Q: The target is a bacterial YhcH/YjgK/YiaL family protein: MIYDKLENIGRYKGMNKHLDTAIDYILHNDLSSLPSGRTELDGDNVYINVMEAAAGPLETRKYEIHKKYMDIQIDLAGTEAIHTGDMSAMSIESYDAASDFGSVQCPDLASCTIGPGNFILCMAEEPHKPGIAVSDDIRLKKCVFKVHI

The starting design is a 63-residue minibinder: GEKSEYVNVVIRINGDHVVELVLSRKLFESYLGVEDLDDEEVKEYMLEFLRRNSKPSDKLELV

Folding the sequences together gives this model.
Amino acid sequence: MIYDKLENIGRYKGMNKHLDTAIDYILHNDLSSLPSGRTELDGDNVYINVMEAAAGPLETRKYEIHKKYMDIQIDLAGTEAIHTGDMSAMSIESYDAASDFGSVQCPDLASCTIGPGNFILCMAEEPHKPGIAVSDDIRLKKCVFKVHI
Amino acid sequence: GEKSEYVNVVIRINGDHVVELVLSRKLFESYLGVEDLDDEEVKEYMLEFLRRNSKPSDKLELV
């Protein structure tokens, strides 16, 4: 899990080819101009989902994992907390290969607050619990890069 | 040296900006093609990785 200011994302180039494609796009484009829904940068290898979402109470959130994709999570509007989980003590409840989405149980490891100007990079197989409310204003506009391993 | 499942790397940039990375050892070895590093060597590797991708004038140091 990597948490940093969005302006610093160029420091992470060189880890993965598809990640470099996403980072280059972020460095050279205005994310606020992206349409809602899916935008493809490199087919299924690198694409973007822009959506509106609602944060909720911590007790309503569950840990999730992805096995085929990394996530770069960016909030264009609103603020949320994201917890990272201890994958060494992880128990998989379900996994759907078609959607690359799984639900897991694991102990908490760290908490990061994200809003406009930050990003979180979740590596494949890293459990994360997004969408945790940090204030009464629960409305989010999210920009999530899906980066194939 | 110590080989934790998670390596916490804290780097100070230019005296007051702090970056924290929580690195899974399994994923670190897989993505970066490195192995047999202890926790301090992982931290030094990430410090040098970030230095390579930063401006020459940026001052990065392990916390």
């Amino acid at each position: 899990m990597i948490y940093d200011k969005l302006e610093n994302i160029g420091r992470y180039k060189g880890m993965n080819k598809h990640l470099d494609t996403a980072i280059d796009y972020i460095l050279h484009n205005d994310l606020s101009s992206l349409p809602s829904g899916r935008t493809e940068l490199d087919g299924d290898n690198v694409y973007i989902n822009v959506m509106e979402a609602a944060a909720g109470p911590l007790e309503t959130r569950k840990y999730e994992i992805h096995k085929k994709y990394m996530d770069i999570q960016i909030d264009l509007a609103g603020t949320e907390a994201i917890h990272t989980g201890d994958m060494s003590a992880m128990s998989i409840e379900s996994y759907d290969a078609a959607s690359d989405f799984g639900s897991v149980q694991c102990p908490d490891l760290a908490s990061c607050t994200i809003g406009p100007g930050n990003f979180i990079l979740c590596m494949a197989e890293e459990p994360h619990k997004p969408g945790i409310a940090v204030s009464d204003d629960i409305r989010l506009k999210k920009c999530v890069f899906k980066v194939h391993i | 040296g110590e080989k934790s499942e998670y390596v916490n790397v804290v780097i100070r940039i230019n005296g007051d900006h702090v970056v924290e990375l929580v690195l899974s050892r399994k994923l670190f070895e897989s993505y970066l093609g490195v192995e047999d590093l202890d926790d301090e060597e992982v931290k030094e590797y990430m410090l040098e990785f970030l230095r390579r991708n930063s401006k020459p004038s940026d001052k990065l140091e392990l916390v």

How does it sit on the target?

A: Its second strand pairs with the target's N-terminal strand. Its first helix lies against target Met70, Met123 and Glu125, its second helix covers target Arg11 through Met15, and its Glu5 and Tyr6 reach the target's Asp86 to Ser88 loop. All structures and binding outcomes here are computed rather than measured.

Q: What does Val19Ala, in the binder's second strand, do?

A: Predicted affinity rises sharply, making this mutant the current lead. Valine rests against target Asp4, whereas alanine only grazes Tyr3, Asp4 and Tyr12. Binder Glu20 gains packing and a backbone hydrogen bond with target Tyr3, and binder Val22 settles against target Met1. The smaller side chain probably lets the strands close together.

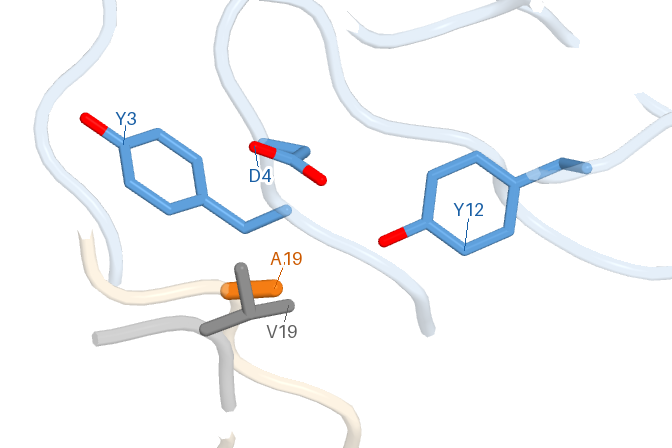
Val19Ala is shown with the old side chain gray, the new one orange, and target Tyr3, Asp4 and Tyr12 blue. Dashes in these pictures mark polar contacts in a single prediction; a bond that most other predictions lack is treated as absent in the text.

Q: And Asn53Met, in the second helix?

A: It is far inferior by the score. Asparagine hydrogen-bonds to the backbone of target Arg11 and Lys13, which a nonpolar side chain may suit poorly. The mutant cannot be placed reliably, so its contacts are unknown.

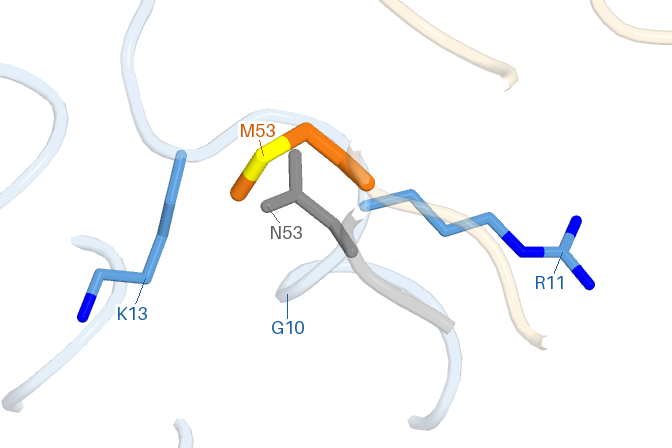
Asn53Met appears with target Gly10, Arg11 and Lys13.

Q: How does Tyr6Leu fare in the first strand?

A: Predicted binding is reduced. Tyrosine lies against target Asp86 and Leu109 and hydrogen-bonds to the Met87 backbone. Leucine touches Asp86 and Met87 but loses that bond and the reach to Leu109, while binder Leu27 parts from Met87. Any of these losses could contribute.

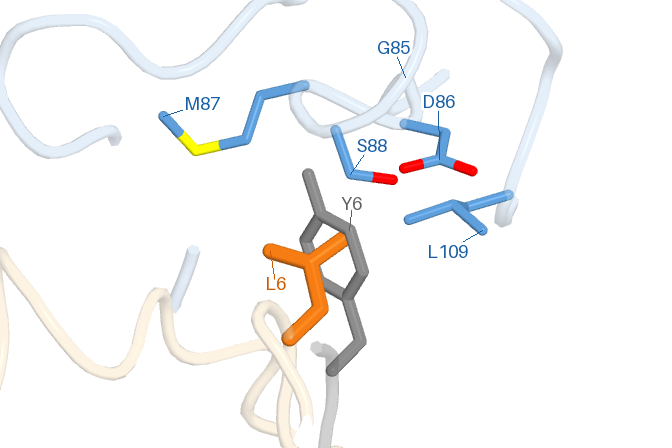
Tyr6Leu is drawn with target Asp86, Met87 and Leu109.

Q: What about Glu5Pro, in the adjoining loop?

A: The change is computed to be unfavorable. Proline removes a negative charge near target Asp86, but replaces a hydrogen bond to target Ser88 with simple packing. The lost bond or a stiffer backbone may outweigh the relief from repulsion.

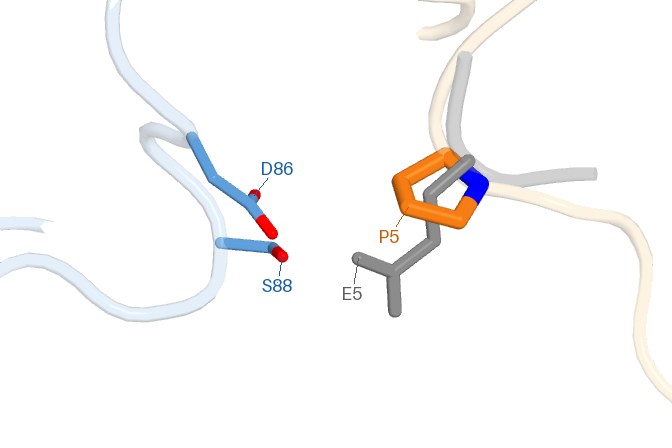
Glu5Pro is shown beside target Asp86 and Ser88.

Q: What happens with Ala19Leu?

A: Predicted affinity falls steeply. Alanine fits with only light contact, while the leucine mutant has no dependable modelled arrangement. Taken with valine, this suggests there is little room between the chains here.

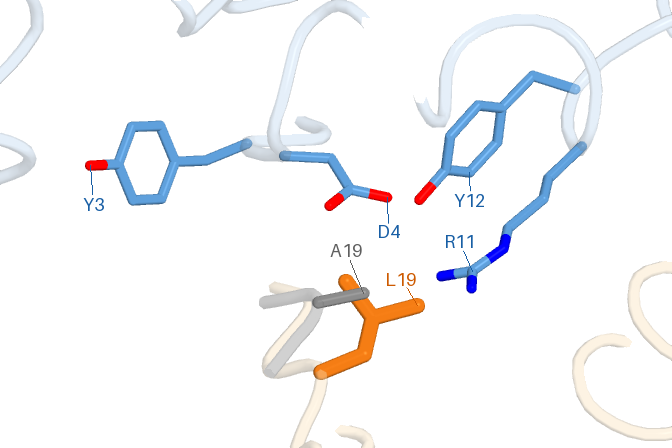
Ala19Leu appears with target Tyr3, Asp4, Arg11 and Tyr12.

Q: And Leu32Val, in the first helix?

A: Predicted binding is essentially unchanged, so the current lead stays. The shorter valine loses leucine's contact with target Met15, which therefore seems dispensable. Elsewhere, binder Tyr6 gains a hydrogen bond to target Asp86, and binder His17 loses one to target Asn8.

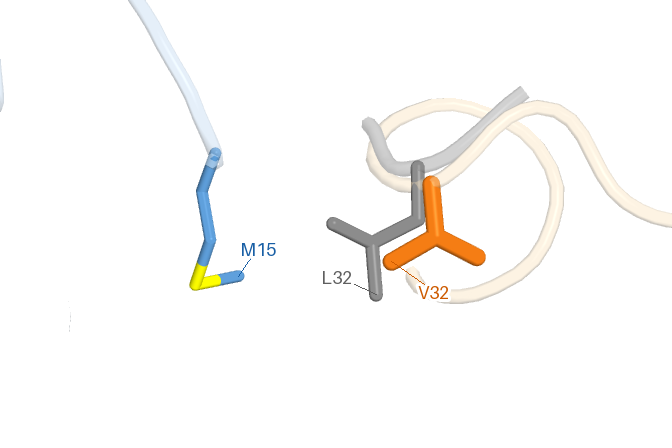
Leu32Val is drawn with target Met15.

Q: What does Glu20Asn do in the second strand?

A: This mutant is inferior by the score. The backbone hydrogen bond to target Tyr3 survives, but the packing against that residue goes, probably because asparagine is too short.

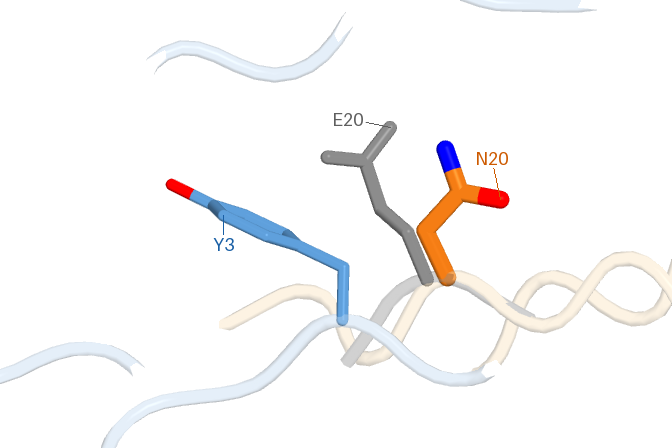
Glu20Asn is shown beside target Tyr3.

Q: How about Tyr6Phe?

A: Predicted binding is greatly reduced. The ring still meets target Asp86 and Leu109 and touches Met87, but without the hydroxyl it cannot bond to the Met87 backbone. That alone hardly explains the size of the drop, since leucine also lacks the bond and costs less.

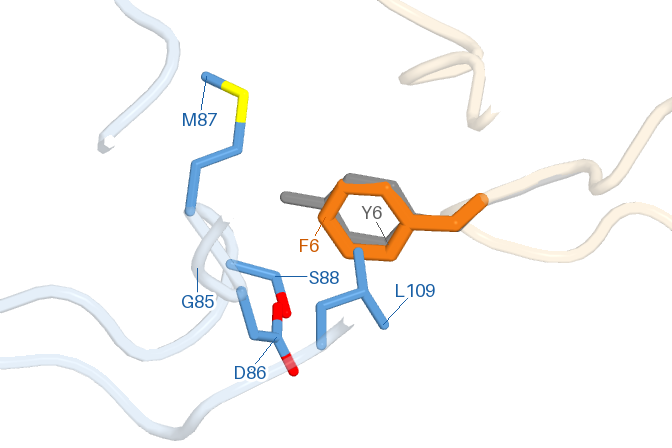
Tyr6Phe appears with target Asp86, Met87 and Leu109.

Q: What if Leu50Ile and Asn53Tyr come together in the second helix?

A: The pair is computed to be highly unfavorable. In the current lead, Leu50 rests on target Arg11 and Tyr12, and Asn53 bonds to the nearby target backbone. The mutant's placement is too uncertain to describe, and neither change can be blamed separately.

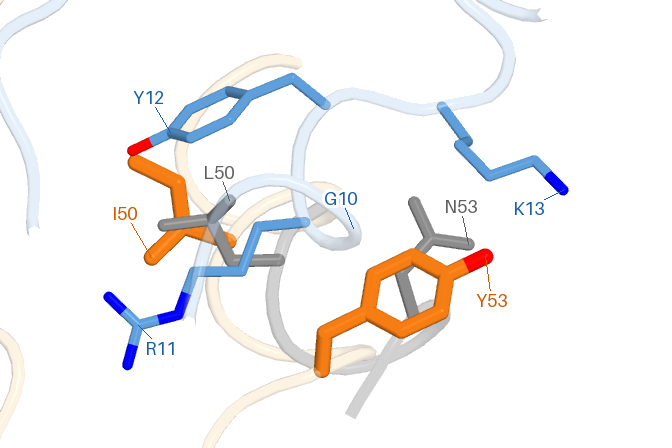
Leu50Ile and Asn53Tyr are drawn with target Gly10 through Lys13.

Q: And Glu20Lys?

A: Predicted binding is improved, and this becomes the current lead. Lysine keeps the backbone bond and packing with target Tyr3 and also reaches target Met1. Alongside the asparagine result, this suggests that side-chain length helps, though charge may also matter.

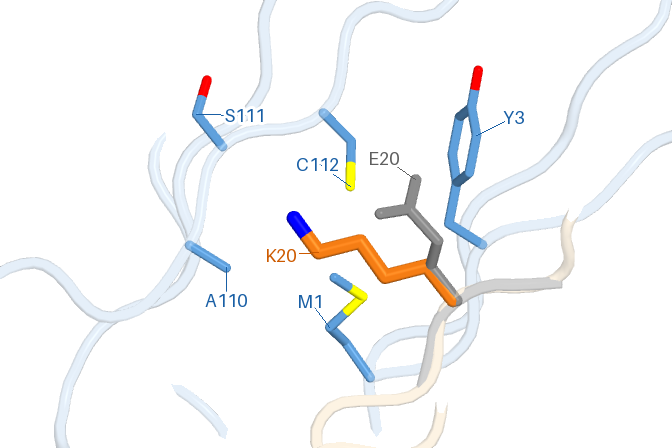
Glu20Lys is shown with target Met1, Tyr3 and Ala110 through Cys112.

Q: What follows from Asp58Gln, in the loop after the second helix?

A: Predicted affinity falls a long way. Aspartate forms a salt bridge with target Arg11, whereas neutral glutamine offers only a hydrogen bond. Binder Lys20 also slips off target Met1. The arginine appears to need an opposite charge here.

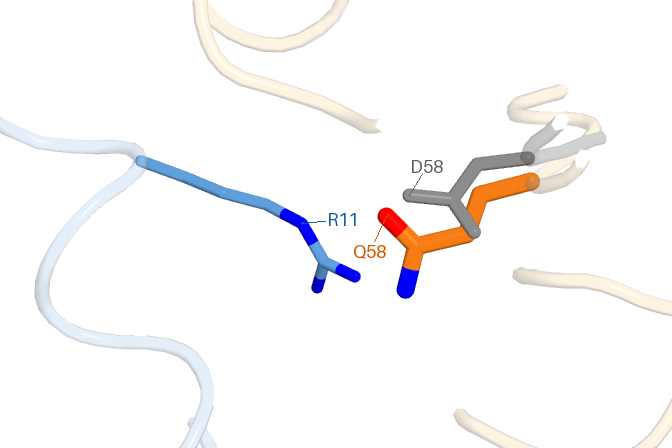
Asp58Gln appears beside target Arg11.

Q: How does Ser30Lys fare in the first helix?

A: It is superior by the score and is carried forward. Serine makes no lasting contact, while the longer, positive lysine forms a salt bridge with target Glu125, the likely source of the gain.

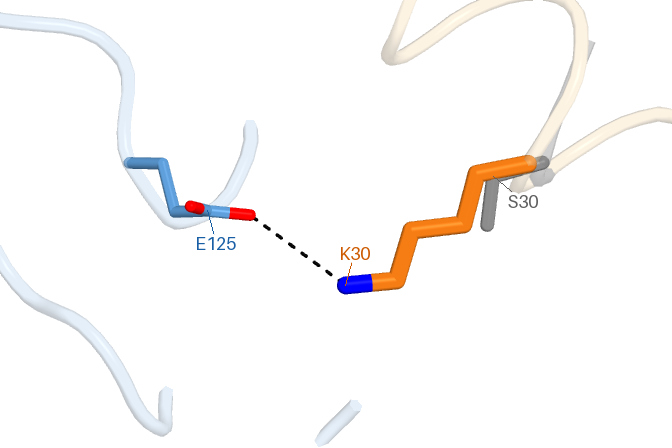
Ser30Lys is drawn with target Glu125.

Q: What about Val18Asp in the second strand, together with Leu32Phe?

A: Together they are computed to be favorable, and both join the current lead. Aspartate, like valine, only brushes target Tyr3, and phenylalanine takes over leucine's contact with target Met15. Binder Asp16 gains a salt bridge to target Lys5, while binder Lys20 and Leu50 lose packing against target Met1 and Arg11, respectively. The bridge may help, but neither change can take the credit alone.

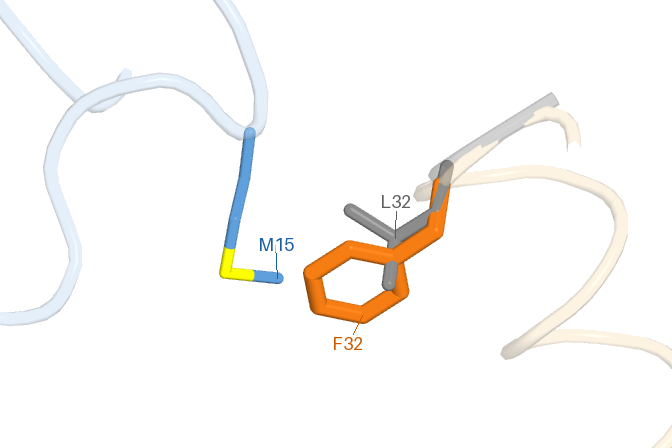
Leu32Phe is shown beside target Met15.

Q: What does Tyr6Phe do in this background?

A: Predicted binding is about the same, and tyrosine stays. As before, phenylalanine keeps the ring packing and loses the bond to target Met87. The hydroxyl's value may depend on the rest of the binder, but these contacts do not explain the differing outcomes.

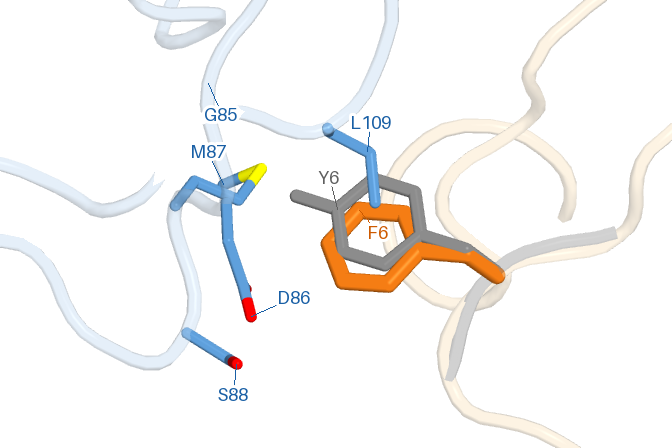
Tyr6Phe appears with target Gly85 through Ser88 and Leu109.

Q: And Asn53His?

A: It is roughly level by the score and is not kept. Histidine gives up asparagine's backbone bonds and just skims target Gly10, Arg11 and Lys13. Binder Leu50 regains target Arg11, while binder Phe49 loses target Gly14. Those bonds thus seem dispensable in this background, and histidine's polarity may be why it is tolerated.

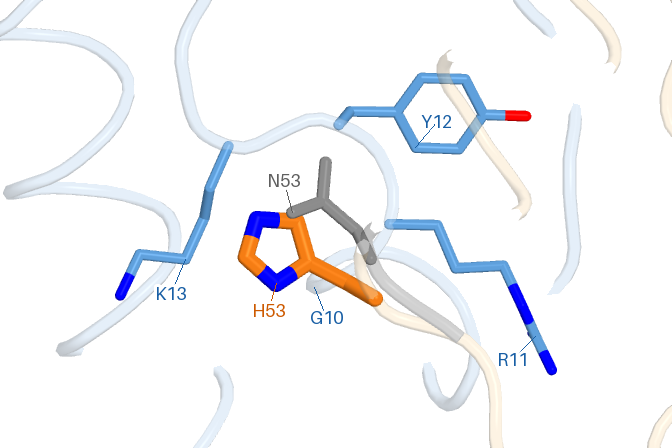
Asn53His is drawn with target Gly10 through Lys13.

Q: What happens with Leu21Lys, in the second strand?

A: Predicted affinity falls heavily. Leucine sits against target Ile2. Lysine keeps that contact and adds packing and a hydrogen bond with target Tyr12, while binder Tyr6 gains a bond to target Asp86. Burying a charge among hydrophobic groups probably costs more than these additions return.

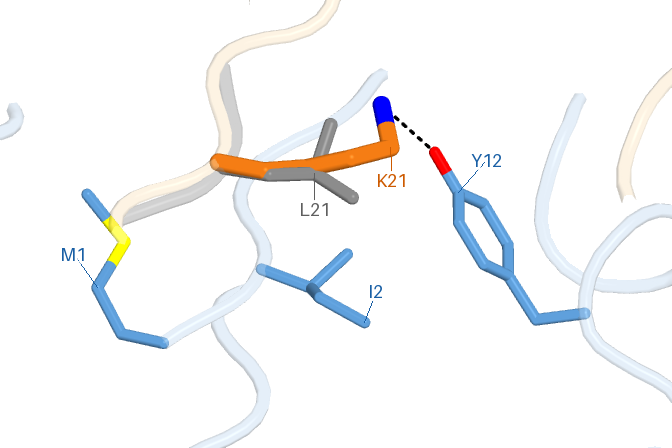
Leu21Lys is shown with target Met1, Ile2 and Tyr12.

Q: How about Asp16Thr, in the same strand?

A: Predicted affinity holds about steady, so aspartate remains. Threonine loses the salt bridge to target Lys5 and makes no stable contact in its place, suggesting that this bridge contributes little.

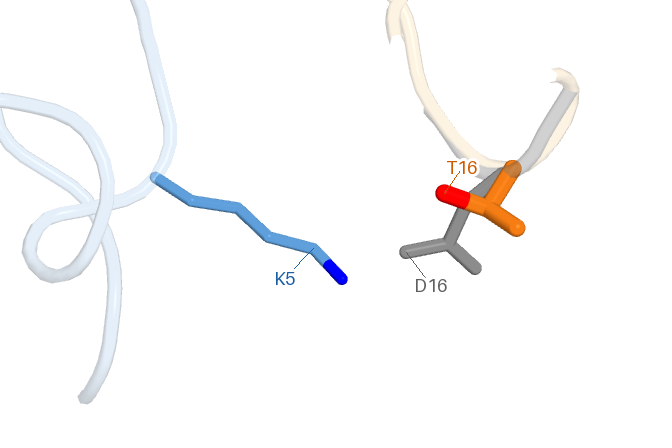
Asp16Thr appears beside target Lys5.

Q: Which design is best overall?

A: The one carrying Val18Asp, Val19Ala, Glu20Lys, Ser30Lys and Leu32Phe. It is far superior to the start by the score, and its interface is predicted with confidence.

Its sequence is: GEKSEYVNVVIRINGDHDAKLVLSRKLFEKYFGVEDLDDEEVKEYMLEFLRRNSKPSDKLELV

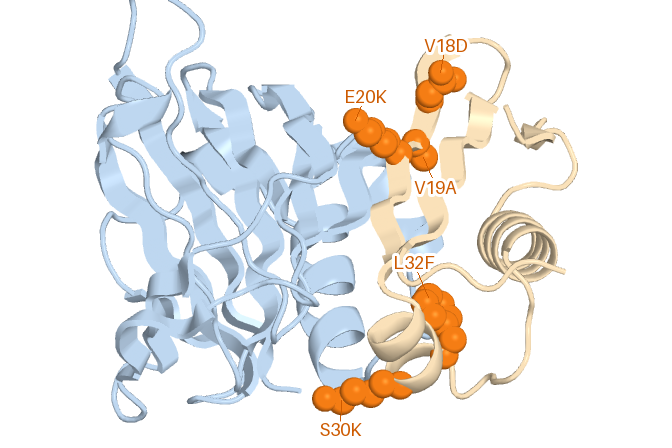
The whole final complex shows the target in pale blue, the binder in pale orange, and side chains that differ from the start as orange spheres.

Q: What does this target want from a binder?

A: The predictions favor a strand paired closely with target Met1 and Tyr3. On the binder, that means a small alanine at 19, a long side chain such as lysine at 20, and a hydrophobic leucine at 21 against target Ile2. Around that strand, they favor complementary charges: binder Asp58 for target Arg11, and binder Lys30 for target Glu125.

Tyrosine is the most dependable choice at binder position 6, and glutamate is preferred to proline at 5. Position 53 suits asparagine, with histidine tolerated in the final background, while 16 and 32 are more forgiving.

The predictions argue against bulk at 19, a shorter side chain at 20, a positive charge at 21, leucine at 6, methionine at 53, Leu50Ile combined with Asn53Tyr, and loss of the negative charge at 58.